Q: The target is a bacterial DUF86 domain-containing protein: MPSRDWQNRVRDVLTAIVEIREFTNGITFEQFQADRKTISAVLYNLAMIGEAVRIIPPDLEASHPEIPWNDMRGMRNIVIHEYFQVNLSIIWQTIQEDLVSLEFSLRQLLDP

The starting antibody Fv, numbered sequentially along its heavy (HC) and light (LC) chains, is: VH: QVQLVQSGAEVKKPGASVKVSCKGSGYTFTDYFMHWVRQAPGQRLEWIGEIKPKDGETKYNQKFKGRVTLTVDISASTAYMELSSLRSEDTAVYYCARHSGSDEGFFALAIWGQGTLVTVSS VL: DVVMTQSPLSLPVTPGEPASISCRSSQSVTFSHGLNLLNWYLQKPGQSPQLLIYGASNRASGVPDRFSGSGSGTDFTLKISRVEAEDVGVYYCMQTLDDVPTFGQGTKVEIK

The predicted pose of the binder on its target:
């Protein structure tokens, strides 16, 4: 079982979360919508979260149902298809409402 | 009027390749992903892959990896699907489909071509 | 891959009576904040598929209000309140949360 591989993927997710939070710190949704550079950086990091969780062992997922594995796996698909035809409100809502608790859960996963 | 018009039916021998075209009209071709879906006789629909026309970036169902190639010709507003090393189980109707805009739901395939029957027989 | 299972696979109905089709997924296809990545299509005899329902419950443009969709998570339902002759065909559910979209087996609706 490649447990070290999944831990590195979880660290990749944490890095992406931290970057998204730094990029969006202190701005409003209206400012986000108007800032193409920040939008692109956020979407890139969200896609990286989705990619990183693909190799998470099924047993680990089953033992940590509090972590939204399904949402993380779906994230890349949402982001790729939303970029040019996008209502950004779902992306913004995810940033504002979900990432802090996800960061906490993933840090606990790495350091129980 | 948004329309996807596909090339005509093909009959191929095992081991050959087929290239199906899909011409889009009535919309800005580069603003939407083009998807490909097939349906073998009496079987469920099966997603093959998608292409982003603006830059040619593709995503494939791993079932077809190595045998399918999706391309576009932007100047002709036409997408192509090429399937190589054909087998009898590749006999199917092949559809191109365009997704709706984000306001009509994520990844919903709202516009479909008429389908292209590809028959693989010895 | 996410496996989509429809029931029934064959549904003979009397004109004017209701019909109900079930679709189950092998894992949740509900994305964060209640976004259901589940669509329904009708393929009439000799025709290409046509979109009926997107996001589990939203009717596509031009679809009569006798069609309705519901559900979340892994369990979804398409209902036809009063079946008409033009409703004959095969109904498919499709999930789009995963990288590889997948369809159900289809439910053939026929007038008896």
């Amino acid at each position: 079982m490649p447990s070290r591989d999944w831990q590195n993927r979880v660290r990749d997710v944490l890095t992406a979360i931290v970057e998204i939070r730094e990029f969006t710190n202190g701005i409003t949704f209206e400012q986000f919508q108007a800032d193409r550079k920040t939008i692109s950086a956020v979407l890139y990091n969200l896609a990286m979260i989705g990619e990183a969780v693909r190799i998470i062992p099924p047993d680990l997922e089953a033992s940590h149902p509090e972590i939204p594995w399904n949402d993380m796996r779906g994230m890349r698909n949402i982001v790729i298809h939303e970029y040019f035809q996008v209502n950004l409100s779902i992306i913004w809502q995810t940033i504002q409402e979900d990432l802090v608790s996800l960061e906490f859960s993933l840090r606990q996963l790495l350091d129980p | 009027q948004v329309q996807l018009v596909q090339s005509g039916a093909e009959v191929k021998k095992p081991g050959a390749s087929v290239k199906v075209s899909c011409k889009g009209s009535g919309y800005t071709f580069t603003d939407y992903f083009m998807h490909w879906v097939r349906q073998a006789p009496g079987q469920r629909l099966e997603w093959i892959g998608e292409i982003k026309p603006k830059d040619g970036e593709t995503k494939y169902n791993q079932k077809f990896k190595g045998r399918v190639t999706l391309t576009v010709d932007i100047s002709a507003s036409t997408a192509y699907m090429e399937l190589s090393s054909l087998r009898s189980e590749d006999t199917a109707v092949y559809y191109c489909a365009r997704h709706s805009g984000s306001d009509e739901g994520f990844f919903a395939l709202a516009i479909w071509g008429q389908g292209t029957l590809v028959t693989v027989s010895s | 891959d996410v496996v989509m299972t429809q029931s029934p696979l064959s549904l003979p109905v009397t004109p004017g009576e209701p019909a109900s089709i079930s679709c189950r997924s092998s894992q949740s296809v509900t994305f964060s904040h209640g976004l259901n990545l589940l669509n329904w299509y009708l393929q009439k005899p000799g025709q290409s598929p046509q979109l009926l329902i997107y996001g589990a419950s939203n009717r596509a443009s031009g679809v009569p209000d006798r069609f309705s969709g519901s559900g979340s998570g892994t369990d979804f339902t398409l209902k036809i309140s009063r079946v008409e002759a033009e409703d004959v065909g095969v109904y498919y559910c499709m999930q789009t949360l995963d990288d590889v979209p997948t369809f159900g087996q289809g439910t053939k609706v026929e007038i008896k």

A: All structures and outcomes here are predictions, untested by experiment.

Q: What comes of changing LC phenylalanine 31 to aspartate and LC histidine 33 to glutamine?

A: This mutant is a far poorer predicted binder. In the baseline, LC Phe31 nestles against target Asp71, Met75, Ile78 and Ile90, while LC His33 hydrogen-bonds to target Asp98. The mutant cannot be placed reliably, but a carboxylate probably suits that largely hydrophobic patch badly.

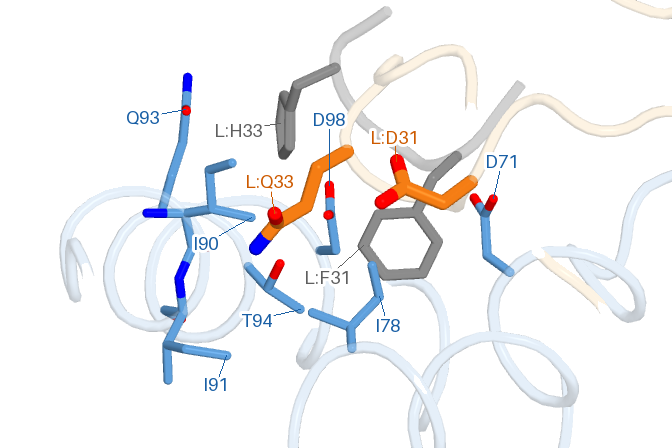
LC phenylalanine 31 to aspartate and histidine 33 to glutamine are overlaid on the baseline pose, old side chains gray, new ones orange, and target residues including Ile78, Ile90 and Asp98 blue. These views use one predicted model apiece and draw its polar contacts as dashes; some don't hold up in repeat predictions, and the text doesn't count them.

Q: And HC serine 100 to alanine with LC leucine 37 to phenylalanine?

A: The pair is computed to be strongly unfavorable, leaving no dependable pose. HC Ser100 has no stable target contact, whereas LC Leu37 rests on target Ile78, where a bulkier ring may not fit.

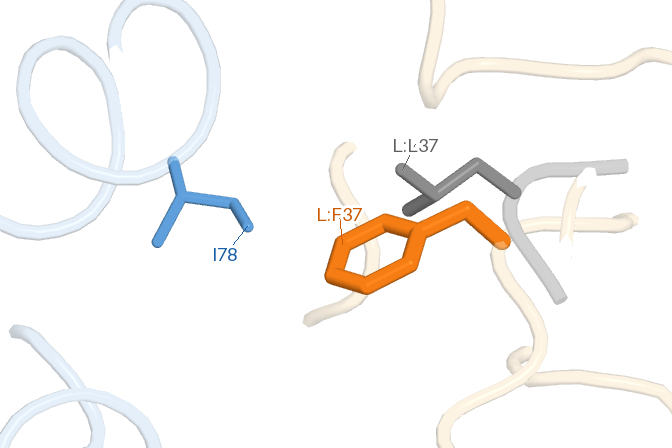
LC leucine 37 to phenylalanine, beside target Ile78.

Q: What about HC aspartate 31 to leucine and LC phenylalanine 31 to alanine?

A: Predicted binding is much poorer, and the pose is uncertain. HC Asp31 makes no steady contact in the baseline, so the likelier cause is stripping the LC ring from target Met75, Ile78 and Ile90.

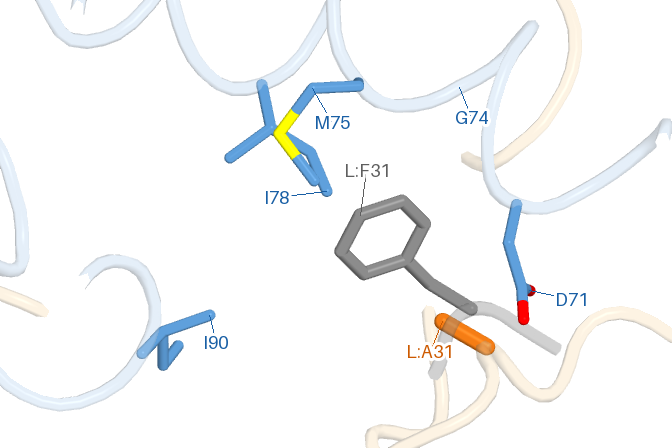
LC phenylalanine 31 to alanine, with target Met75, Ile78 and Ile90.

Q: How does HC serine 102 to threonine fare with LC serine 32 to glycine?

A: It is computed to be unfavorable. HC Ser102 lies against target Gln85, and LC Ser32 grazes target Asp71, Thr94 and Asp98. Without a trustworthy mutant pose, the cause stays open.

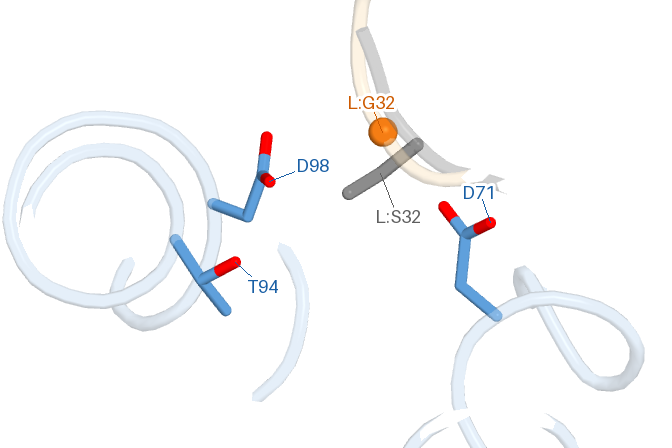
LC serine 32 to glycine, near target Asp71, Thr94 and Asp98.

Q: And HC phenylalanine 107 to asparagine with LC serine 32 to phenylalanine?

A: This is a better predicted binder and becomes the baseline. LC Phe32 spreads across target Pro68, Asp71, Met75, Thr94 and Asp98, and LC His33 gains a hydrogen bond to target Glu97. HC Asn107 still meets target His81 but loses the packing against Asn77. Covering surface that serine hardly reaches plausibly helps, though neither change is tested alone.

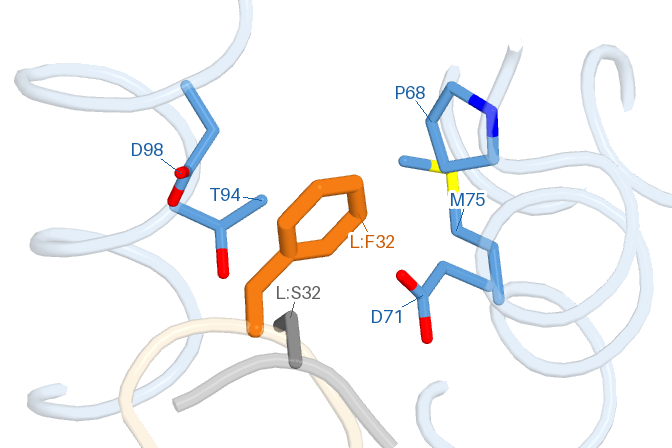
LC serine 32 to phenylalanine, with target Pro68, Met75 and Thr94.

Q: What of LC phenylalanine 32 to glycine and LC histidine 33 to serine?

A: Together they are computed to be highly unfavorable, and no reliable pose emerges. Both rings go, presumably taking their packing and the histidine's hydrogen bonds to target Gln93, Glu97 and Asp98.

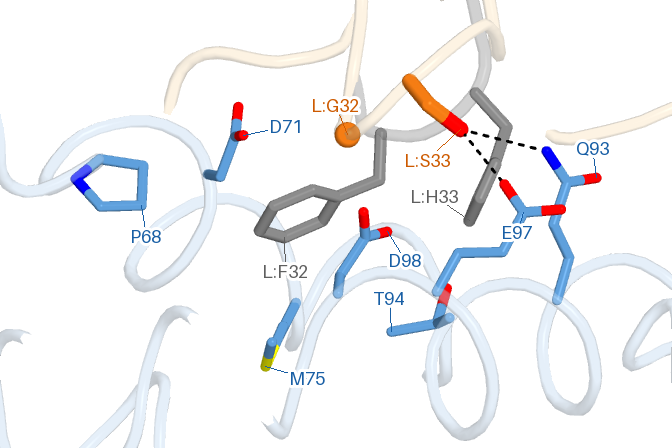
LC phenylalanine 32 to glycine and histidine 33 to serine, with target Pro68, Glu97 and Asp98.

Q: How about HC glutamate 104 to threonine and HC asparagine 107 to alanine?

A: The result is a poorer predicted binder. Neither residue at HC 104 contacts the target steadily, and both at HC 107 lean on target His81, so the contacts do not explain it.

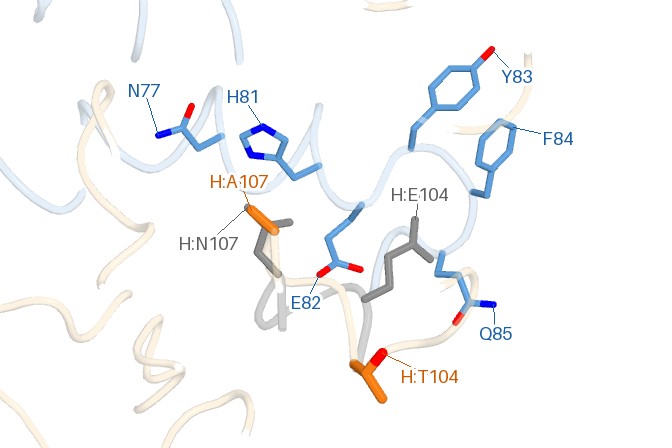
HC glutamate 104 to threonine and asparagine 107 to alanine, with target Asn77, His81 and Gln85.

Q: What follows from HC histidine 99 to leucine, HC aspartate 103 to glycine and LC valine 100 to proline?

A: The trio is computed to be favorable and is kept. HC Leu99 only brushes target His81 and Gln85, and the other two make no lasting contact. Elsewhere, HC Asp31 and Tyr32 engage the target's Phe84 and Gln85 patch, while some contacts with target His81 and Asn70 disappear. The benefit may come indirectly, through loop shape.

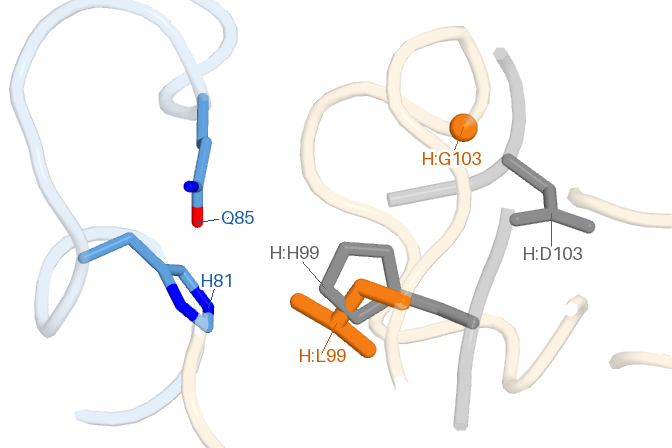
HC histidine 99 to leucine and aspartate 103 to glycine, with target His81 and Gln85.

Q: And HC phenylalanine 106 to histidine with LC aspartate 98 to alanine?

A: A better predicted binder results, and it is the new baseline. HC 106 has no steady contact either way, and LC 98 merely loses a glancing touch with target Arg73, so the reason is unclear.

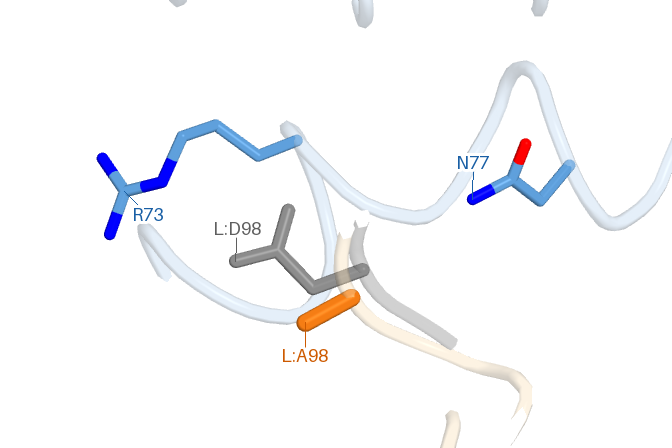
LC aspartate 98 to alanine, near target Arg73 and Asn77.

Q: What about HC glycine 103 to glutamate and LC phenylalanine 32 to serine?

A: That is computed to be unfavorable. LC Ser32 hydrogen-bonds to target Asp71, apparently too little to replace the ring's broad packing. HC Glu103 also skims less of the target than glycine does.

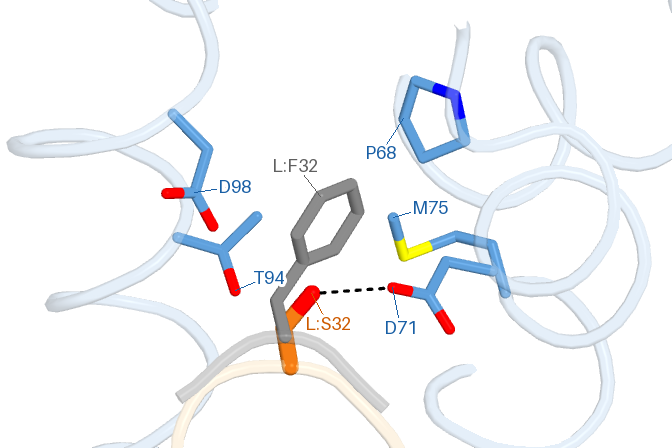
LC phenylalanine 32 to serine, with target Pro68, Asp71 and Thr94.

Q: Suppose LC phenylalanine 32 to serine comes with HC asparagine 107 to phenylalanine and LC threonine 96 to glycine?

A: This too is a poorer predicted binder. LC Ser32 hydrogen-bonds to target Asp98, and the LC Gly96 backbone to target Asn77. Those gains seem outweighed by losing the LC ring and the hydrogen bonds that HC Asn107 makes in this baseline to target His81 and the Asn77 backbone.

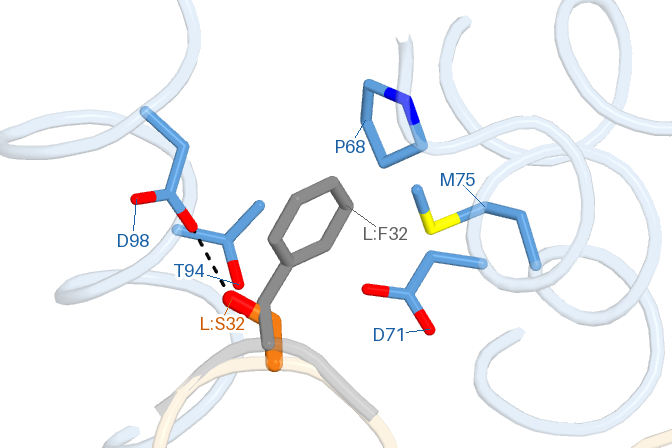
LC phenylalanine 32 to serine, with target Pro68, Thr94 and Asp98.

Q: And LC phenylalanine 32 to glycine with LC alanine 98 to aspartate?

A: The combination is computed to be unfavorable. LC Asp98 forms a salt bridge with target Arg73, but LC Gly32 offers only a backbone hydrogen bond to target Asp71, and LC His33 loses contacts with target Gln93 and Glu97. The ring may also help position its neighbor.

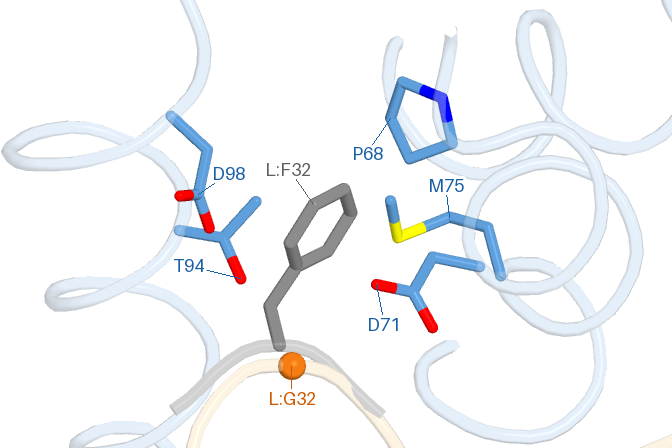
LC phenylalanine 32 to glycine, with target Pro68, Asp71 and Thr94.

Q: How do HC glycine 105 to tyrosine and LC leucine 97 to tyrosine fare?

A: They give a far poorer predicted binder. LC Tyr97 trades leucine's packing against target Gly74 for hydrogen bonds to target Asn70 and Asp71. HC Tyr105 loses glycine's light contacts with target Ile78, Gln85 and Asn87. Either large ring might disturb the fit.

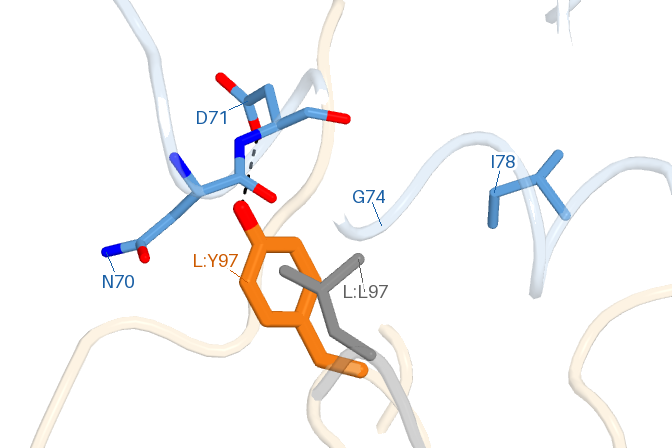
LC leucine 97 to tyrosine, with target Asn70, Asp71 and Gly74.

Q: What about HC asparagine 107 to serine and LC leucine 35 to valine?

A: This mutant is computed to be strongly unfavorable. HC Ser107 keeps the hydrogen bond to the target's Asn77 backbone but loses the one to His81, perhaps being too short. LC Val35 still touches target Ile90, though it may share the blame.

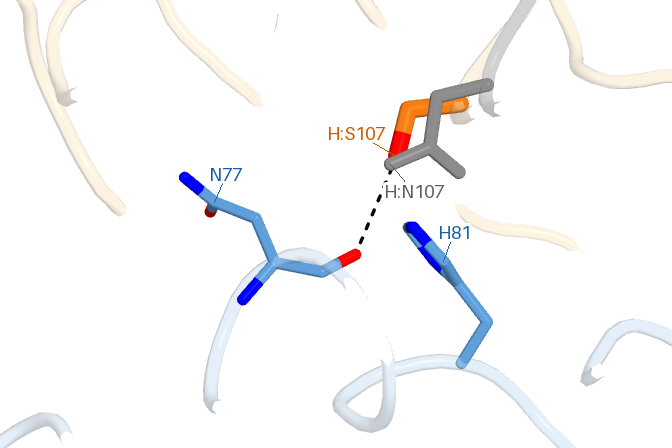
HC asparagine 107 to serine, with target Asn77 and His81.

Q: Which design is best overall?

A: The one carrying HC Leu99, Gly103, His106 and Asn107 with LC Phe32, Ala98 and Pro100, a far better predicted binder than the start: VH: QVQLVQSGAEVKKPGASVKVSCKGSGYTFTDYFMHWVRQAPGQRLEWIGEIKPKDGETKYNQKFKGRVTLTVDISASTAYMELSSLRSEDTAVYYCARLSGSGEGHNALAIWGQGTLVTVSS VL: DVVMTQSPLSLPVTPGEPASISCRSSQSVTFFHGLNLLNWYLQKPGQSPQLLIYGASNRASGVPDRFSGSGSGTDFTLKISRVEAEDVGVYYCMQTLADPPTFGQGTKVEIK

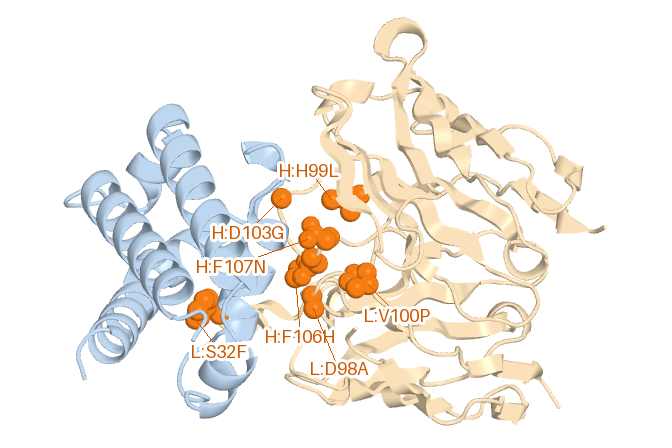
The final complex, with the target pale blue, the binder pale orange and changed side chains as orange spheres.

Q: What does this target want from a binder?

A: The predictions favor rings against its helices: LC Phe31 on target Met75, Ile78 and Ile90, LC Phe32 on target Pro68 and Thr94, and LC His33 hydrogen-bonding to target Asp98. They also favor leucines at LC 35, 37 and 97, against target Ile90, Ile78 and Gly74 respectively, and an amide at HC 107 bridging target Asn77 and His81.

They disfavor small or charged replacements for those rings, and aromatics at LC 37, LC 97 or HC 105. Extra polar contacts do not appear to repay lost packing. Since every mutant combines changes, each positional preference remains an inference.